# Shaping a nanobody against a putative restriction endonuclease domain

The target is a putative restriction endonuclease domain-containing protein from Myxococcota, possibly just one domain of it. Its site comprises an exposed strand, neighbouring loops and helices, and a leucine-rich patch.

Target sequence: MRKAAVYAAAGIPEYWIVNLHDDVVEVSRAPQREARAYTETRVARRGERLELVALPGTSAAVDDLLPED

Starting nanobody: QVQLVESGGGSVQAGGSLRLSCAASGSTFSSYIFAWFRQAPGKGREGVAVILRKPFYSDAVKGRFTISQDNAKNTLYLQMNSLKPEDTAMYYCAAVERGPSDDEYEYGSEFDYWGQGTQVTVSS

Modelled complex:
Amino acid sequence: MRKAAVYAAAGIPEYWIVNLHDDVVEVSRAPQREARAYTETRVARRGERLELVALPGTSAAVDDLLPED
Amino acid sequence: QVQLVESGGGSVQAGGSLRLSCAASGSTFSSYIFAWFRQAPGKGREGVAVILRKPFYSDAVKGRFTISQDNAKNTLYLQMNSLKPEDTAMYYCAAVERGPSDDEYEYGSEFDYWGQGTQVTVSS
């Protein structure tokens, strides 16, 4: 079970699902504490880069977050 | 729940090296994402390195520090080379559950489990 509701209720600004089945990173932002949900969700694919939430200012290629093809 | 204990801190001169260790117990090591953080006096805690599928580093330590883990020994490491006075800080090992399945894992901006820290002091 994904913990998105728990993270959103705690106000965690950004939450990722690294989805190895679909080979994407699902990025959620803009938590609504009362709704226990994120209001912005987007999908990042191979060839894109994401900033690492634990290391602000540092980016990772989505290819480096997923298994080699 | 995982329990984390750091060791290997100490005092060195600028240009020196240290290797920090973080022993994990009480849970299966492979169920977690591990990272190193540091906090200098009077400053906020900042991320140093994290292991996802590959290691990633803050710009401040890139090229000088190496994060690694030994799953057989349930131990996380931070090799710190070319130390600078600016690296002086309390260093913390941190963990968060990988969840929720083999086909996906979660990553947020917060870590749930923390060690008590080990002091690193770099003099010029």

Numbering runs sequentially along each chain, without an antibody scheme. All structures here are predicted, and the outcomes are computed from them rather than measured. Each round makes replacements in the baseline, the best binder so far, within its binding loops CDR2 and CDR3.

## CDR2 and the leucine-rich patch

What do L52->F, F56->Y and S109->P do together? Predicted binding is reduced. Binder F52 reaches beyond target L65 to W16 and L52, while binder Y56 gives up target L65 and hydrogen bonds to D64. In CDR3, P109 adds target I12 and E14. The added contacts bring no net benefit, and the starting design stays.

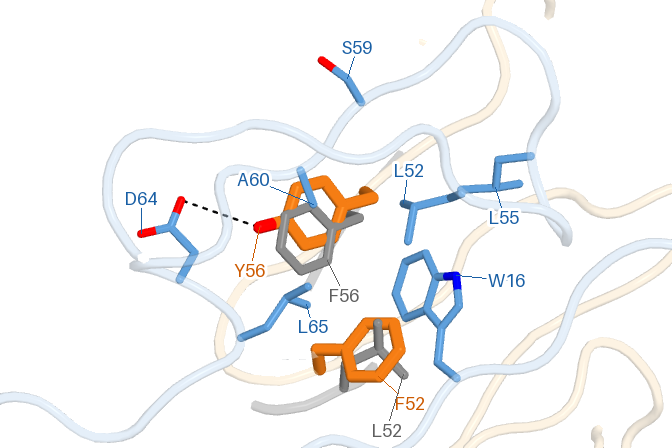
L52->F and F56->Y near target W16, L52, D64 and L65, with old side chains gray, new ones orange and target residues blue. Throughout, dashed lines are the polar contacts of just the one model drawn; only those that persist from model to model count as bonds in the text.

How does R53->Y fare alone? Computed binding goes up, and this becomes the baseline. Like arginine, tyrosine lies against target L65, L66 and P67, but it also hydrogen bonds to the backbone of D64 and L66, which may explain the gain. Binder S109 also picks up hydrogen bonds to the backbone of target E14.

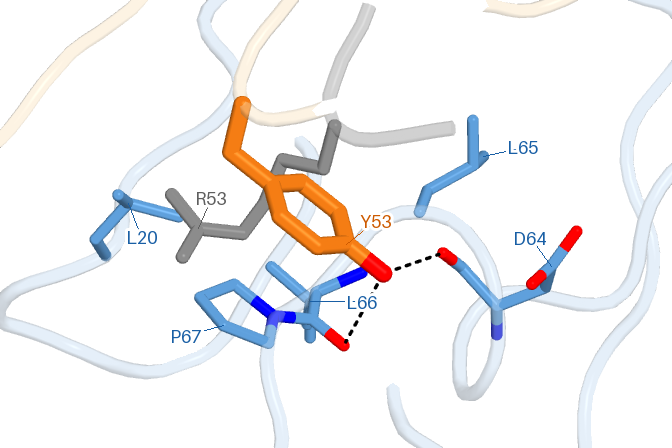
R53->Y beside target D64, L65, L66 and P67.

## CDR3 along the strand, CDR2 beside the helix

What follows from K54->N, Y107->F and G108->L? This is expected to be a much weaker binder. Binder N54 trades a salt bridge with target D64 for a hydrogen bond to its backbone. Binder F107 keeps target W16 but loses V53, and binder L108 meets target Y7, I12 and Y15, which glycine only grazes. The round cannot apportion the blame.

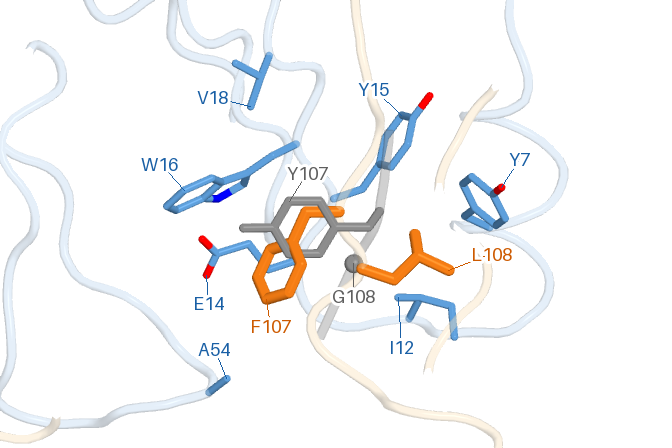
Y107->F and G108->L among target Y7, I12, Y15 and W16.

Suppose Y107->F comes with F56->I and D103->N instead? Predicted binding is greatly reduced. Binder I56 loses target L52 and D64 while gaining A60, and binder F107 again loses target V53. Binder N103 now hydrogen bonds to target H21 through the backbone instead of resting against it. Thinner hydrophobic contact may contribute on this baseline.

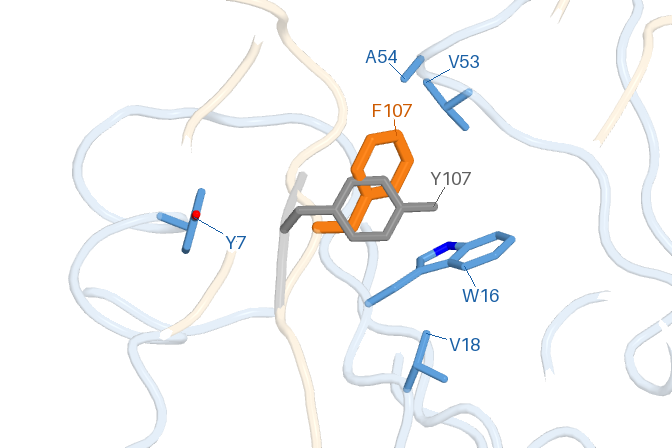
Y107->F near target W16, V18, V53 and A54.

What about Y53->K, G108->R and S109->L? Computed binding falls steeply, and the binder shifts on the target. Binder K53 only brushes target L65, losing the tyrosine's hydrogen bonds and broad contact. Binder R108 reaches target I12 and binder L109 leans on target E14 and W16, apparently without compensating.

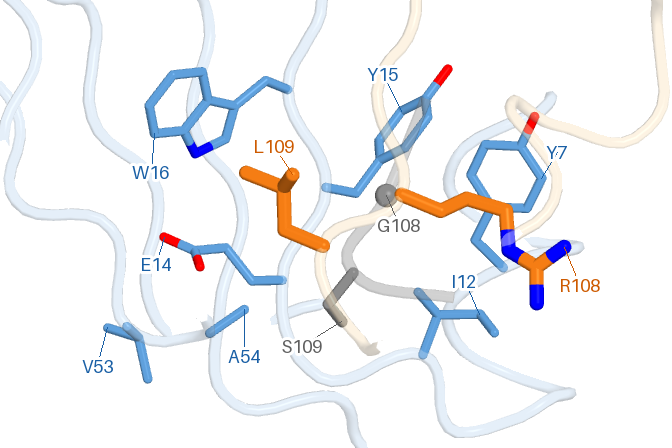
G108->R and S109->L near target I12, E14 and W16.

What does G108->L do by itself? It is predicted to be severely damaging. Leucine contacts target Y7, I12 and Y15, but distant hydrogen bonds disappear, from binder Y53 to target D64 and from binder D59 to target T58. In this sequence, accommodating the bulk may disturb how the binder sits.

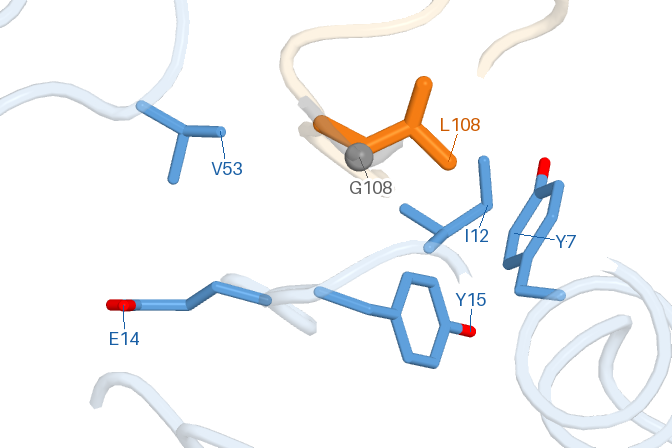
G108->L facing target Y7, I12 and Y15.

And K54->N by itself? It is expected to reduce affinity. The salt bridge to target D64 gives way to a hydrogen bond with its backbone, while binder Y53 loses its hold on target D64 and L65. Either the lost charge pair or the loosened neighbour could matter here.

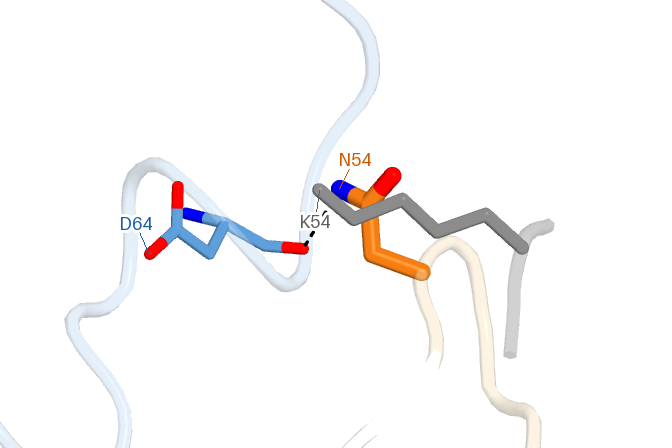
K54->N next to target D64.

Where do Y53->R, E106->S and S109->T lead? Computed binding goes down. Binder E106 lies against target R2, K3, Y15 and I17, hydrogen bonding to K3 and Y15, whereas serine finds no lasting partner. Binder T109 loses the bonds to target E14, and binder R53 lacks the tyrosine's hydrogen bonds. Any of these losses could contribute.

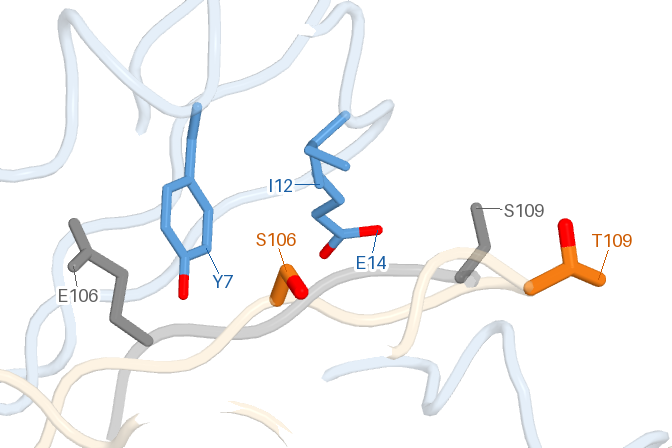
E106->S and S109->T near target Y7, I12 and E14, with the old binder laid onto the new pose.

What happens when K54->N and Y107->F are joined by E97->D? Predicted binding is improved, and all three enter the baseline. Binder F107 now touches target V18 as well as W16 and V53, a nonpolar setting suited to phenylalanine. Binder D97 keeps a backbone hydrogen bond to target K3, and binder N54 again gives up the salt bridge. The contacts do not clearly explain the gain, and no single replacement earns the credit.

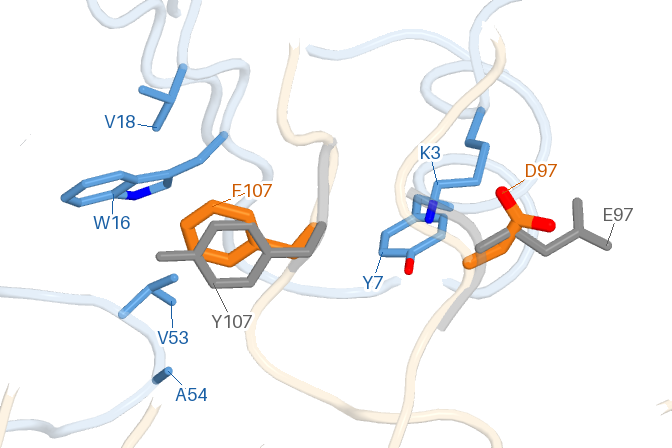
E97->D and Y107->F with target K3, W16, V18 and V53.

## CDR3 and the target's N-terminal region

How does G108->L behave on this new baseline? Computed binding drops sharply. Leucine again reaches target Y7, I12 and Y15, but binder E104 loses target R2 and N19, and binder D97 loses target K3. The cost seems to fall elsewhere in the loop.

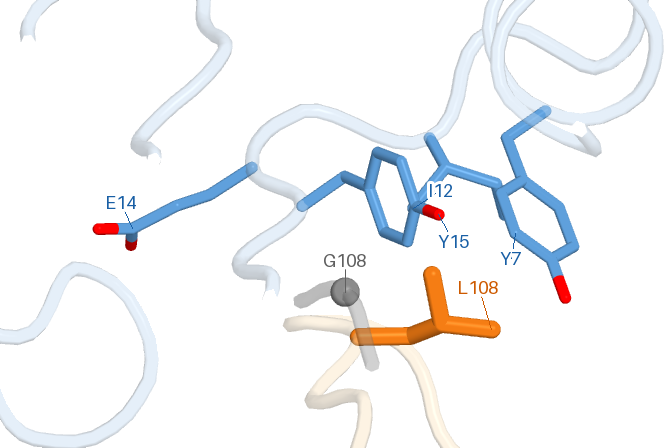
G108->L beside target Y7, I12, E14 and Y15.

What is the effect of E104->S alone? It is expected to reduce affinity greatly. Glutamate forms a salt bridge with target R2, hydrogen bonds to N19 and rests on I17. Short, neutral serine hardly reaches the strand, and this baseline apparently cannot make up the loss.

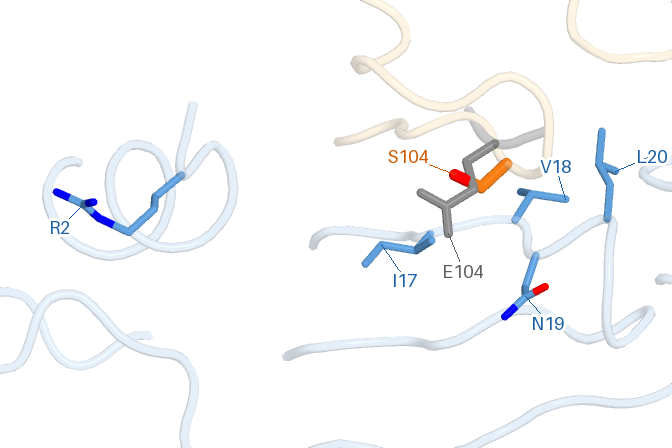
E104->S near target R2, I17 and N19.

What comes of Y53->R, Y105->F, E106->L and S109->G? The set is predicted to be highly damaging. The variant cannot be placed reliably on the target, so its contacts are unknown. Removing binder E106's polar links to target R2, K3 and Y15 is one plausible cause.

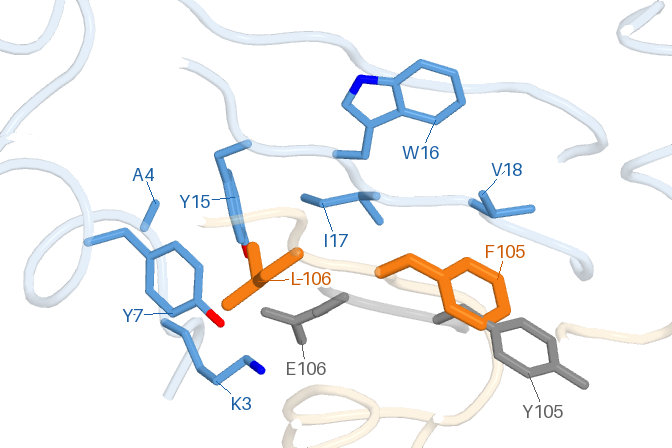
Y105->F and E106->L laid onto the earlier design's pose, near target K3, Y15 and V18.

What if E104->S and G108->L arrive together, with F56->I and V96->M? This is expected to be a stronger binder, and all four are carried forward. Binder L108 sits against target Y7 and Y15, while binder S104 again gives up the salt bridge. Binder I56 retains only target A60, M96 makes no steady contact, and binder L52 and Y53 gain target L65.

Two replacements that each lower computed binding thus belong to a favorable set. Perhaps releasing the glutamate's anchor lets the loop accommodate leucine, but the other two replacements could equally be responsible.

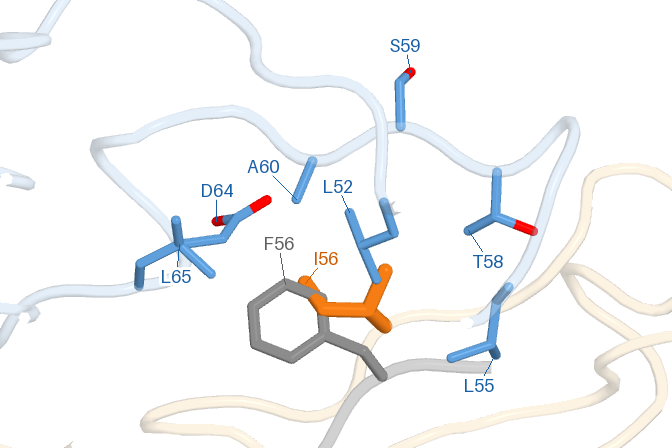
F56->I near target L52, A60, D64 and L65.

## Both ends of the strand and the CDR2 surface

Does D103->N make a difference? Predicted binding is essentially unchanged, and the baseline keeps aspartate. Both residues pair their backbone with target L20 and H21 and rest against H21, so the negative charge appears dispensable.

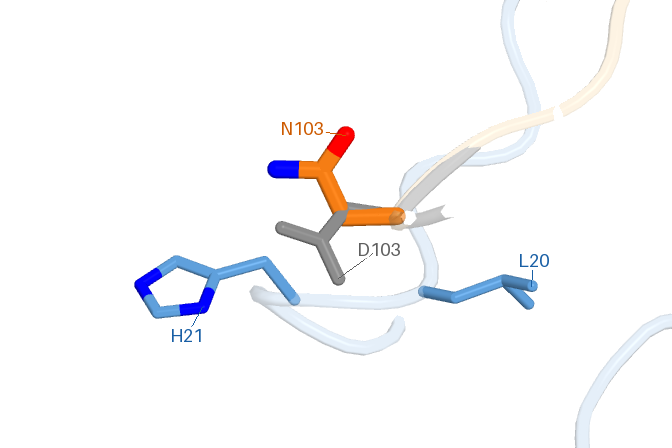
D103->N beside target L20 and H21.

How do S58->Q, G99->W and L108->F turn out? Computed binding goes far down. Binder Q58 gains contact with target T58, binder W99 only skims target Y7, and binder F108 meets target Y7 and Y15 as leucine does. These contacts do not explain the drop.

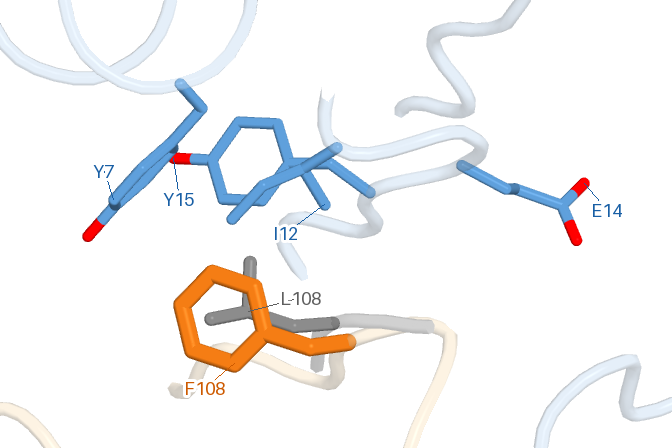
L108->F facing target Y7 and Y15.

What about I56->L, D103->P, S104->T and S109->T? Predicted binding is strongly reduced. Binder L56 keeps target A60 and binder T104 gains target I17. However, proline has no amide hydrogen to donate, and the backbone bond to target H21 disappears. Binder T109 also loses backbone-to-backbone pairing with target E14, suggesting fraying at both ends of the strand.

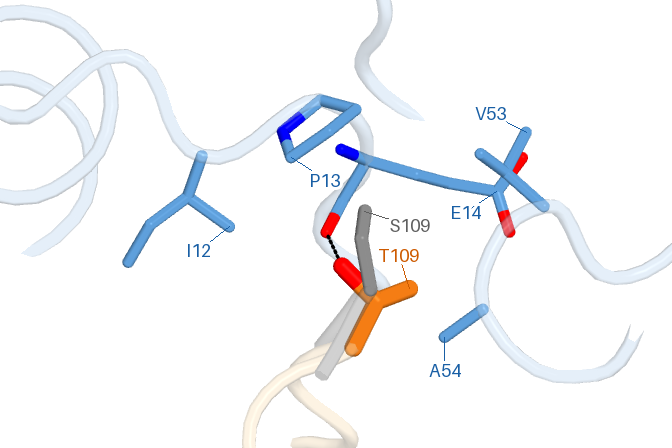
S109->T near target P13, E14, V53 and A54.

What do L52->V, N54->K and D103->L bring? They are expected to reduce affinity substantially. The shorter binder V52 loses target L65, and binder K54 lacks asparagine's side-chain hydrogen bond to target D64 without restoring the salt bridge. Binder L103 loses target H21. Each loss is a possible cause.

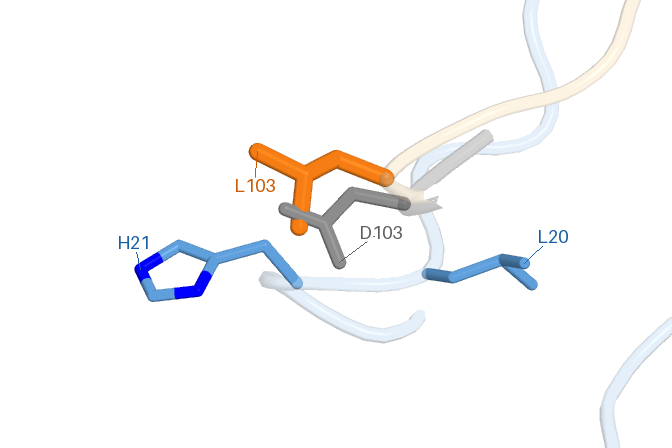
D103->L next to target L20 and H21.

How does L52->Y fare? It is predicted to be very damaging. Tyrosine touches target L65 just as leucine does, but binder Y53 loses that residue and binder S109 loses target P13. The larger ring may crowd its neighbours.

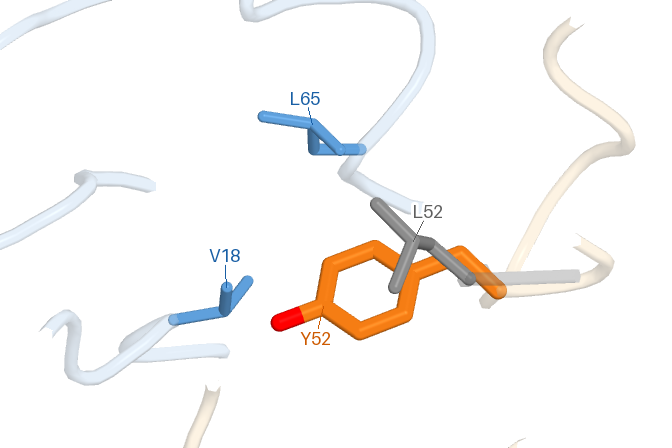
L52->Y near target V18 and L65.

## The whole interface

The best design comes from the thirteenth round and carries R53->Y, K54->N, F56->I, V96->M, E97->D, E104->S, Y107->F and G108->L. Its interface is confidently modelled, and its predicted binding is greatly improved over the start.

Final nanobody: QVQLVESGGGSVQAGGSLRLSCAASGSTFSSYIFAWFRQAPGKGREGVAVILYNPIYSDAVKGRFTISQDNAKNTLYLQMNSLKPEDTAMYYCAAMDRGPSDDSYEFLSEFDYWGQGTQVTVSS

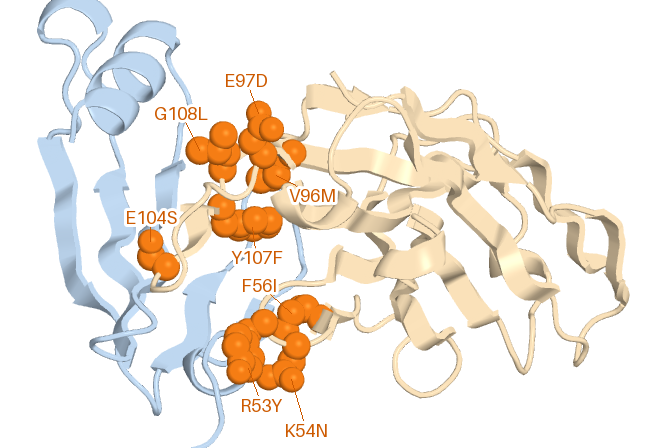
The final complex, with the target pale blue, the binder pale orange and side chains that differ from the start as orange spheres.

The predictions favor a CDR3 whose backbone pairs along the target strand: binder 103 with target L20 and H21, 105 with V18, 107 with W16, and 109 with E14. Aspartate or asparagine suits binder position 103, aromatic rings suit 105 and 107, and serine suits 109. Glutamate at 106 supplies polar links to target K3, Y7 and Y15.

In CDR2, they favor leucine at 52 and tyrosine at 53 against target L65 to P67, with a polar partner for target D64 at 54. Binder F37, V50 and F111 add hydrophobic cover for target L55.

They disfavor aromatic rings at binder 52, and sets of replacements that remove Y53 or E106 or loosen the strand pairing. Binder N54, S104 and L108 are favored only in combination with other replacements, since each lowers computed binding when introduced alone.